# Designing a minibinder for RsfS

The target is RsfS from Geobacteraceae, a ribosomal silencing factor that keeps the two ribosomal subunits from joining.

Its sequence is: MQDKEILTAEERAIKCAAFALDKKALDVKVLEIKKISSIADYLVLATGRSDRQVMAMADSVKQSMKPFDRPIDMEGYEQGRWVVIDYGDVIVHLFLEEVRKIYNLDELWQRAPQIEIPEEYLWENKGA

The 89-residue minibinder starts as: SEEAERELIRELEEVFERADEIGLIALKSIVDGELTRAGNVSLEVIDRFLDIVEEAYRKGKLPDAEVVISMDENGNIVDVDLEPRRRRR

Predicted starting complex, target first:
Amino acid sequence: MQDKEILTAEERAIKCAAFALDKKALDVKVLEIKKISSIADYLVLATGRSDRQVMAMADSVKQSMKPFDRPIDMEGYEQGRWVVIDYGDVIVHLFLEEVRKIYNLDELWQRAPQIEIPEEYLWENKGA
Amino acid sequence: SEEAERELIRELEEVFERADEIGLIALKSIVDGELTRAGNVSLEVIDRFLDIVEEAYRKGKLPDAEVVISMDENGNIVDVDLEPRRRRR
């Protein structure tokens, strides 16, 4: 077994986004919050259409991130409405669409710079 | 402004009313986002925030956590966090 690959927080945030996109995540954003908040360096936001898709996205992120990072904690998985995966300097938020609208983290963090997700990870560009 | 502070308090009240439906990390992300968007807040707002947290505790809606407030030398709030009181495996 190889040692875990060492990546920056930004690189890990982008990988989390990519692994959610592997399960057809919608409205995926990577927000750099390190200069305006102490809770993390990056937030990853993504939306699933159903509780089962949100759970699948969480499984994808957690399993695929194993070579790179180990989560400190994970919340909300069993309900599949709002799953949070805490990697310390990266926090991944996986929502049902209705939940994302209610709590509106997009508006709360609108001043944070968004990190561009490489086009090769965007699923609408892959199977089209 | 006073209107912005009233809206912040109302939003905090609403999110803590649902705190048992969301996790601690999600709650911290909402609270931190609200305070970051608001910027500097008065001590009255902080007092009301602490009251909201205590009421949520009393109602059994909040996980076991401590409220940590950091202030600068002028008394401005620079951080408000919800930390687990004890984390042992």

The site on RsfS spans strand residues such as E75, W82, V84 and H93, a helical stretch from Y103 to W109, and a loop from K35 to I39. The binder meets it mainly through its second helix. Each round tests a substitution on the incumbent, the best design so far. All structures and outcomes here are model predictions, so experiments might show something different.

## The second helix

Does I30T cost us anything in binding? Yes, predicted binding falls sharply. The binder's I30 rests against the aromatic rings of target W82 and Y103, and with threonine there the complex has no reliable pose. A smaller, more polar side chain probably covers those rings poorly.

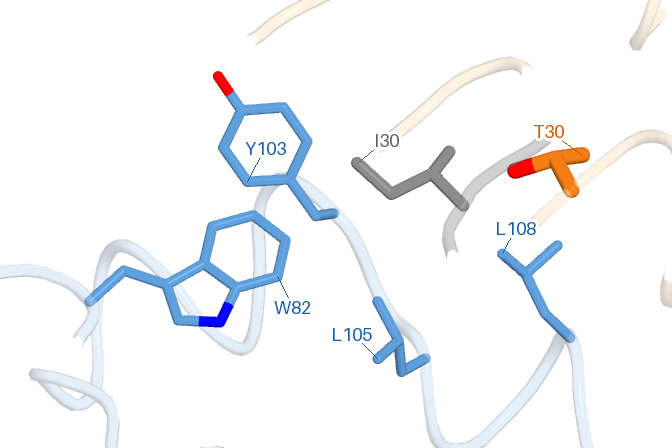
I30T laid onto the earlier pose, with the old side chain gray, the new one orange, and target W82, Y103, L105 and L108 blue. Only one of the repeated predictions is pictured each time, with dashes for its possible hydrogen bonds; the text follows the consensus of the predictions, so the two can differ.

What happens if we go with I30Q? Modelled binding gets much weaker, and again the binder cannot be placed with confidence. Glutamine is longer than threonine, which suggests that reach alone cannot replace isoleucine's nonpolar contact with target W82 and Y103.

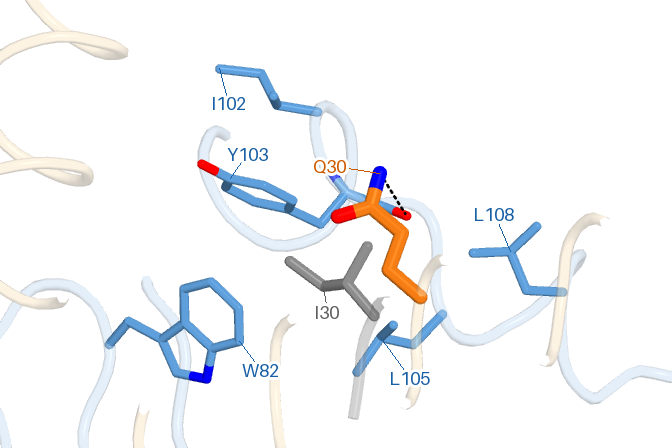
I30Q beside target W82, I102, Y103, L105 and L108.

What would you expect from S29T? Expect stronger binding. The binder's serine hydrogen-bonds to target H93. Threonine keeps that bond and also packs against target I39, L43 and H93, although binder T36 loses contact with target W109. The added methyl group likely fills nonpolar space while the hydroxyl keeps its partner. The S29T design becomes the incumbent.

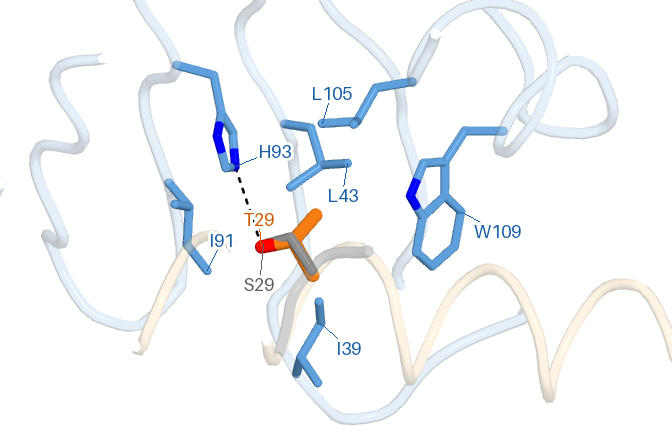
S29T among target I39, L43, H93 and W109.

Is R37F bad news for binding? Yes, the prediction is far worse. Binder R37 only grazes target E107, L108 and R111, yet phenylalanine leaves no dependable pose. Such light contacts do not explain so large a loss.

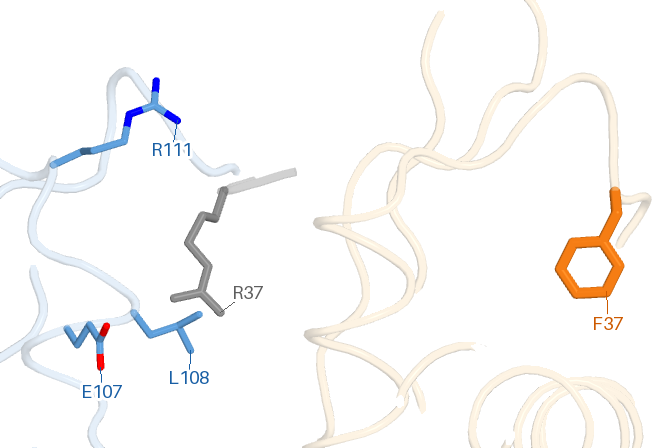
R37F on the earlier pose, near target E107, L108 and R111.

Does A26E cost us binding? Yes, a great deal is predicted to be lost. Binder A26 sits against target W82 while its backbone hydrogen-bonds to target E75. The variant has no trustworthy pose, but glutamate plausibly crowds this spot and brings a negative charge close to another.

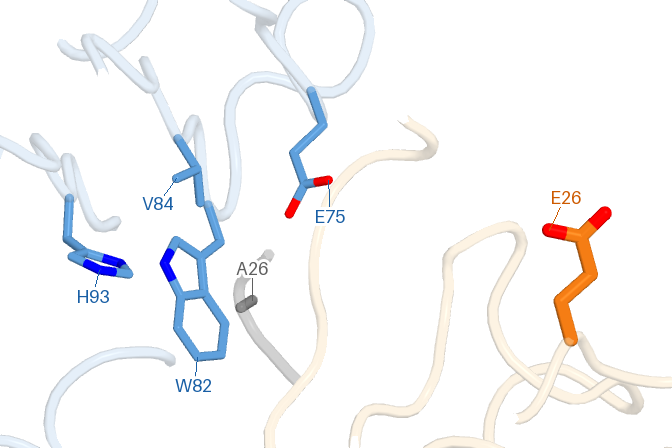
A26E on the earlier pose, with target E75, W82, V84 and H93.

## Around target W82 and Y103

What happens to binding with I22S? It gets weaker in the model. From the loop before the binder's second helix, I22 touches both target W82 and Y103. Serine reaches only the tryptophan, so the lost cover over the tyrosine is the likely cause.

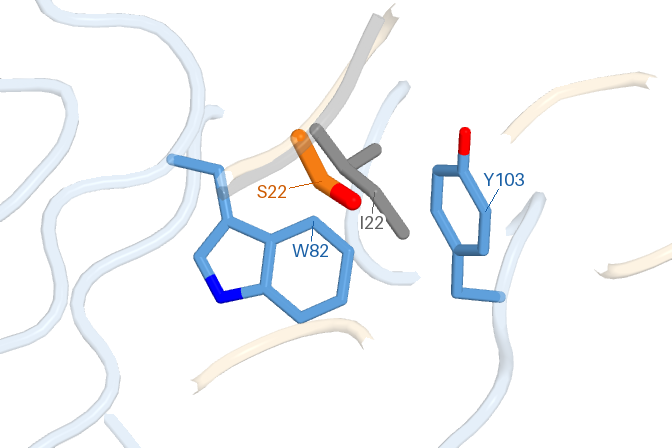
I22S beside target W82 and Y103.

What should we expect if R18N is applied? Expect much weaker binding. R18, on the binder's first helix, lies against target Y103, while the shorter asparagine makes no lasting target contact. Binder V15 picks up contact with that tyrosine, but apparently cannot make up for arginine's long side chain.

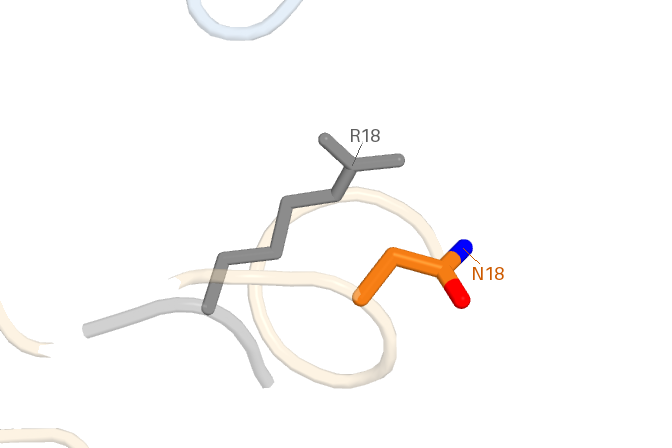
R18N with the old binder laid onto the new pose and no target residue close enough to draw.

Is A26S bad news? Yes, computed binding drops steeply, with no convincing pose. Serine adds just a hydroxyl to the alanine that meets target W82. Taken with the glutamate result, this suggests a snug spot with little tolerance for extra size or polarity.

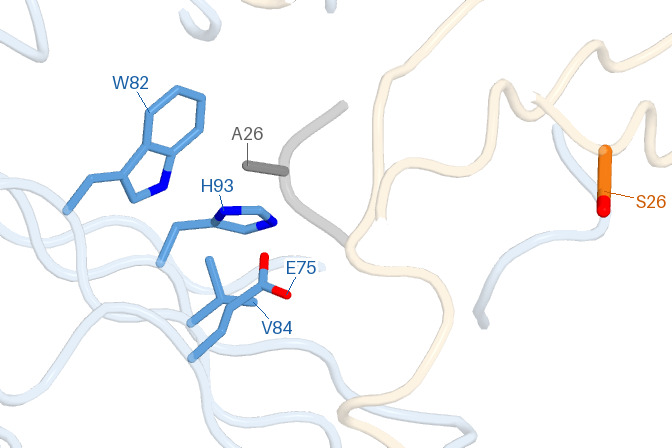
A26S on the earlier pose, with target E75, W82, V84 and H93.

## The target's loop and nearby W109

Does D32R cost anything? No, predicted binding holds. Like the binder's aspartate, arginine hydrogen-bonds to target S37 and lies against I39 and W109. It adds packing with target S37 and a bond to S38, which binder D47 now bonds to as well, while binder T29 loses contact with target I39. The charge reversal brings no net gain, so the incumbent stays.

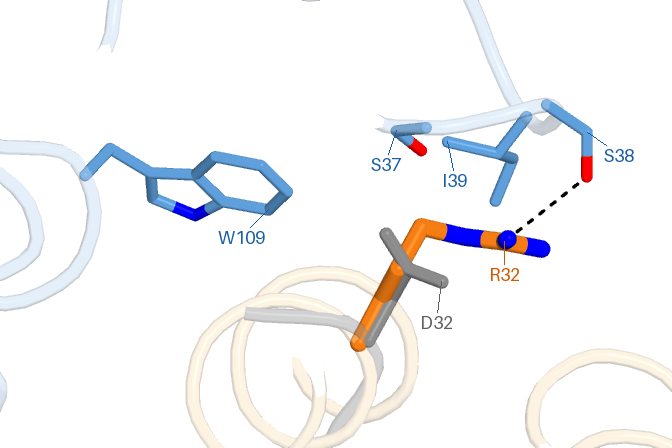
D32R with target S37, S38, I39 and W109.

What happens if we choose G33I? Modelled binding becomes far weaker, and no reliable pose emerges. Binder G33 only brushes target L108 and W109, but sparse contact need not mean spare room. Glycine may let the helix approach more closely than a bulky, branched residue allows.

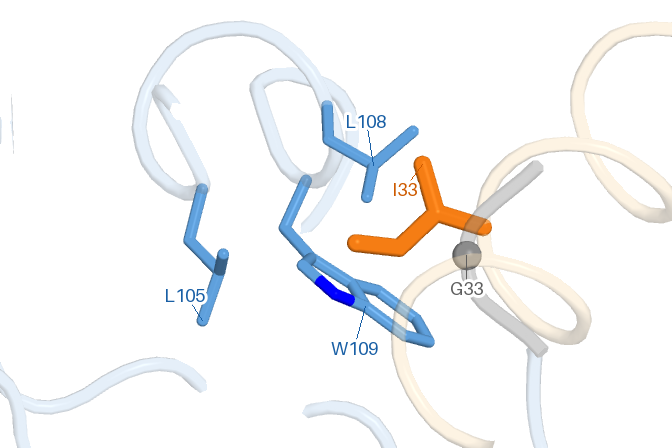
G33I on the earlier pose, facing target L105, L108 and W109.

What would you expect of D79L? Expect roughly unchanged binding. This position on the binder's second strand hardly reaches target S38 with either side chain, so its chemistry probably matters little. The substitution is not kept.

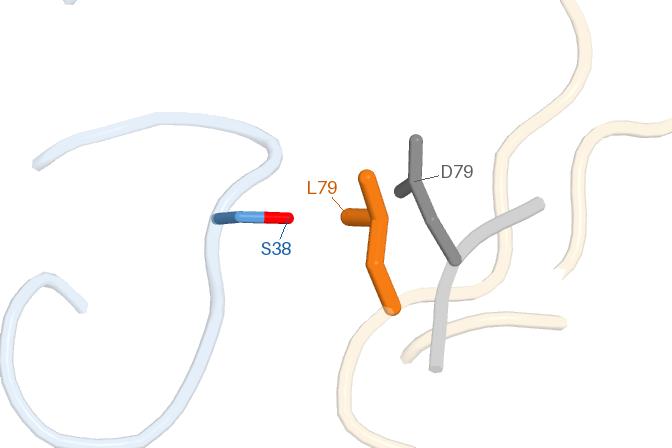
D79L near target S38.

Is D32S bad news for the binder? It is neither good nor bad in the prediction, and is set aside. Serine preserves the hydrogen bond to target S37 and the packing against I39 and W109. Binder T29 gains contact with target W109, and binder D79 bonds to the backbone of target S38, without evident benefit. Position 32 seems to accept a hydrogen-bonding side chain whatever its charge.

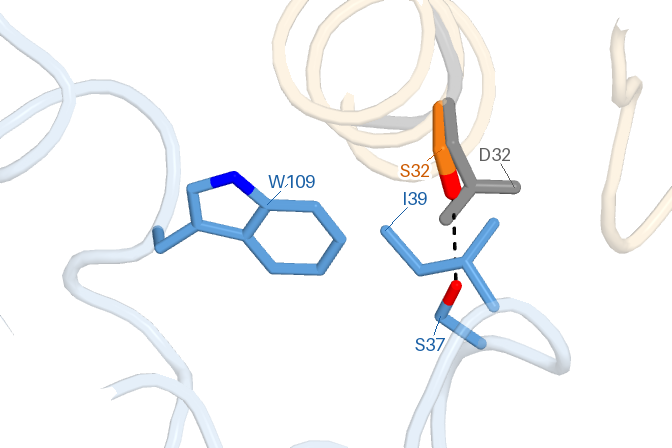
D32S with target S37, I39 and W109.

## Along the length of the second helix

Does I25L cost us any binding? No, computed binding holds steady, and the incumbent is unchanged. Leucine keeps the binder's backbone bond to target E75 and its packing with E75 and V84, trading target D86 and I91 for D73. Binder T29 loses contact with target I39, and binder T36 loses a backbone bond to target R111. Rearranging the same nonpolar bulk appears to offer little.

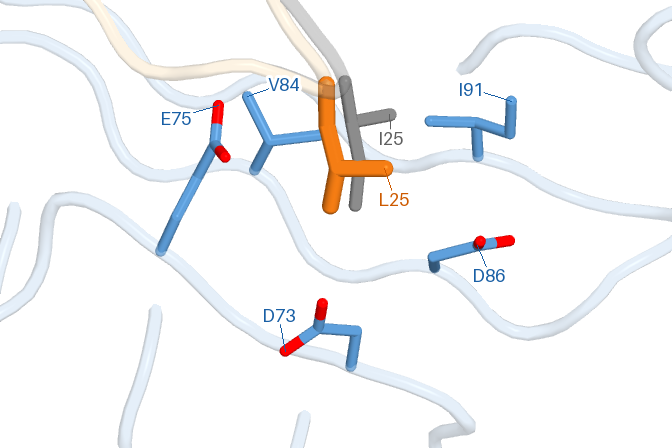
I25L over target D73, E75, V84, D86 and I91.

What happens with I30T now that the binder carries S29T? Predicted binding again gets much weaker, with no dependable pose. The neighboring threonine evidently does not make isoleucine's contact with target W82 and Y103 dispensable.

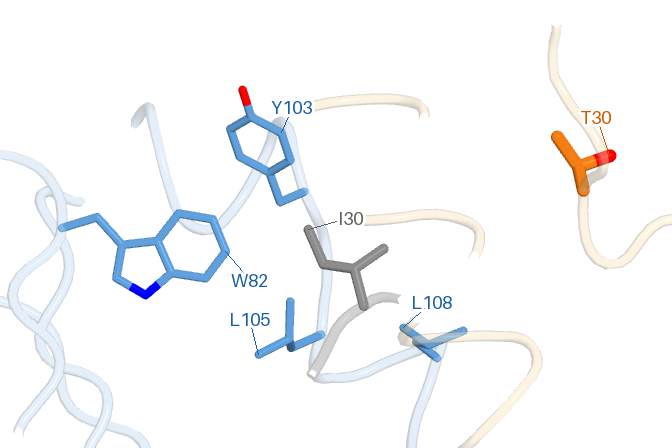
I30T on the earlier pose, against target W82, Y103, L105 and L108.

What would you expect if we applied R37Q? Expect about the same binding, so arginine stays. Glutamine skims target E107, L108 and R111 as arginine does, along with Q110. Set beside the phenylalanine result, this hints that a flexible polar side chain matters more here than positive charge.

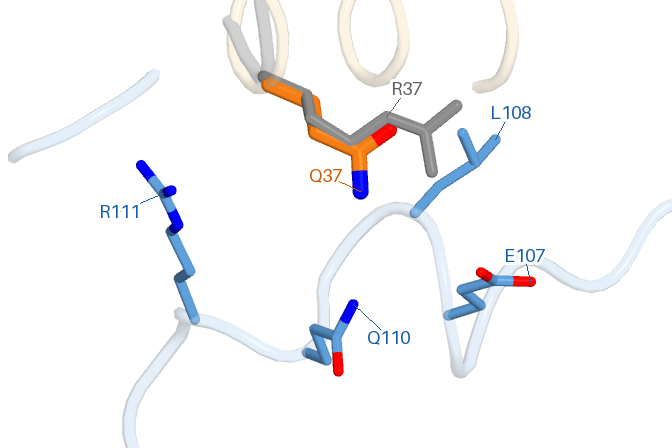
R37Q near target E107, L108, Q110 and R111.

Is K28R bad news? No, it is neutral in the model and is not carried forward. Lysine and arginine at this binder position both lean on target I39, presumably through the nonpolar stems that they have in common.

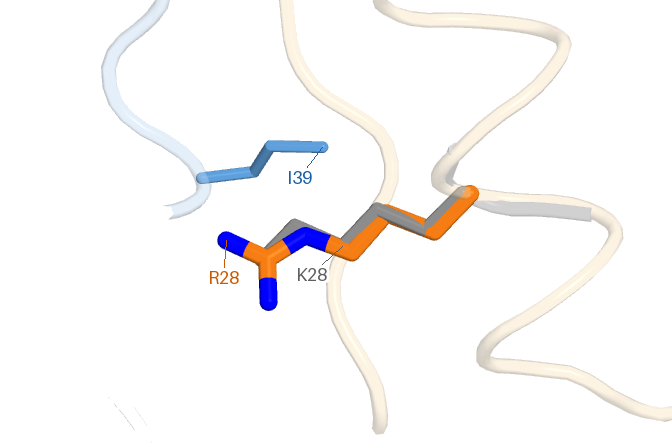
K28R beside target I39.

Does I25T come at a cost? No, it gains predicted binding. Threonine retains the backbone bond to target E75 and the packing with V84 and I91, gives up contact with D86, and adds a side-chain hydrogen bond to E75. A hydroxyl likely suits this acidic neighborhood while the methyl serves its nonpolar part. Elsewhere, binder T29 gains a backbone bond to target W109, binder D32 settles against target S37, and binder T36 regains target W109. This design becomes the incumbent.

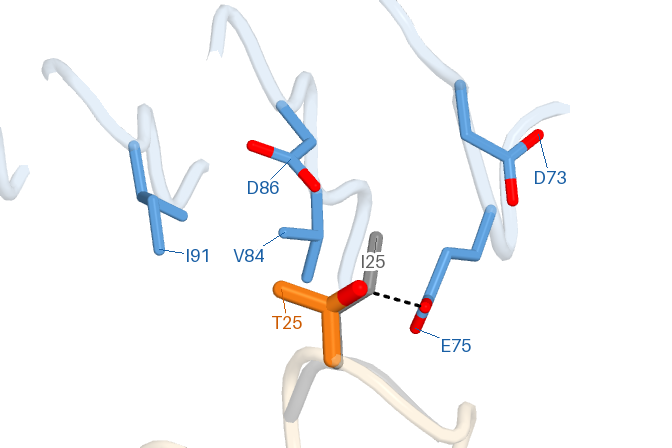
I25T over target D73, E75, V84, D86 and I91.

## The flanks at target L108 and I36

What happens to binding if we go with E34I? It weakens in the prediction. Both side chains touch target L108, but binder D32 stops packing against target S37, and binder T36 loses both its bond to the backbone of target I36 and its contact with W109. The branched isoleucine may shift how the helix sits.

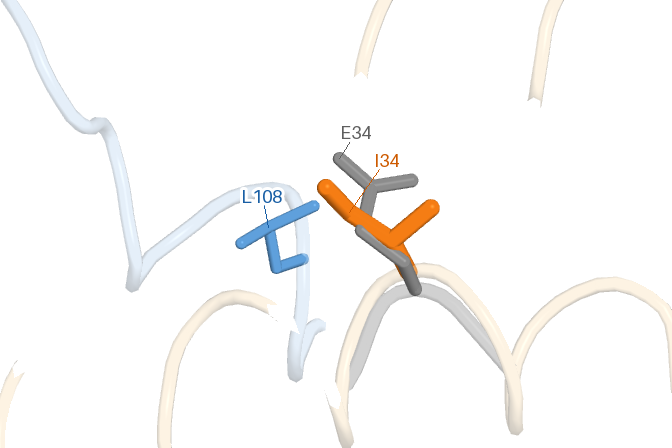
E34I beside target L108.

What would you expect from L43D in the binder's third helix? Expect weaker binding, likely. The leucine rests on target I36 and S37, whereas aspartate finds no stable contact. Binder T29 loses its backbone bond to target W109, and binder D32 and T36 lose their packing with target S37 and W109, respectively. The leucine probably helps seat the binder against the loop.

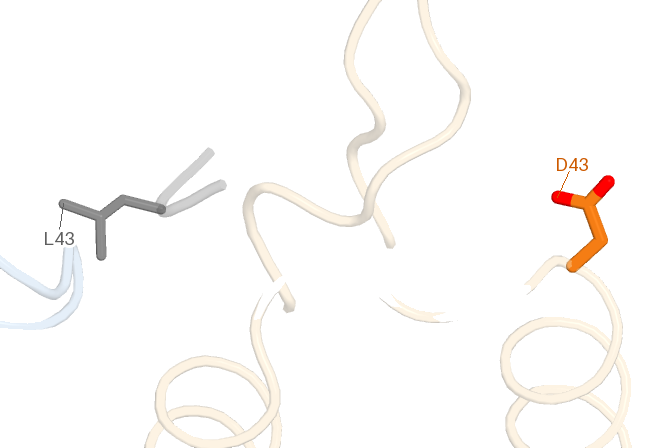
L43D with the old binder laid onto the new pose and no target residue close enough to draw.

## What RsfS wants from a binder

The best design carries I25T/S29T. It is predicted to bind far better than the starting design, and its interface is modelled with confidence.

Its sequence is: SEEAERELIRELEEVFERADEIGLTALKTIVDGELTRAGNVSLEVIDRFLDIVEEAYRKGKLPDAEVVISMDENGNIVDVDLEPRRRRR

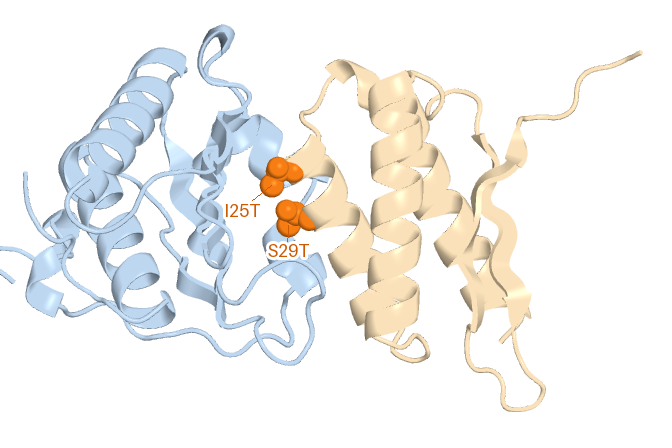
The final complex, with the target pale blue, the binder pale orange and the I25T/S29T side chains as orange spheres.

The predictions favor a closely seated second helix with threonine at binder positions 25 and 29. Each pairs a hydrogen bond, to target E75 and H93 respectively, with packing against nearby nonpolar residues. Over target W82 and Y103, they favor the binder's hydrophobic I22 and I30, and they prefer the long R18 to asparagine. On the flanks, they favor keeping binder L43 against the target's loop and binder E34 beside target L108.

There is more modelled freedom at binder position 32, where aspartate, arginine and serine all serve, and little separates lysine from arginine at 28, arginine from glutamine at 37, or aspartate from leucine at 79. The predictions argue against polar replacements at binder positions 22, 30 and 43, isoleucine at 34, phenylalanine at 37, and added bulk at the binder's small A26 and G33.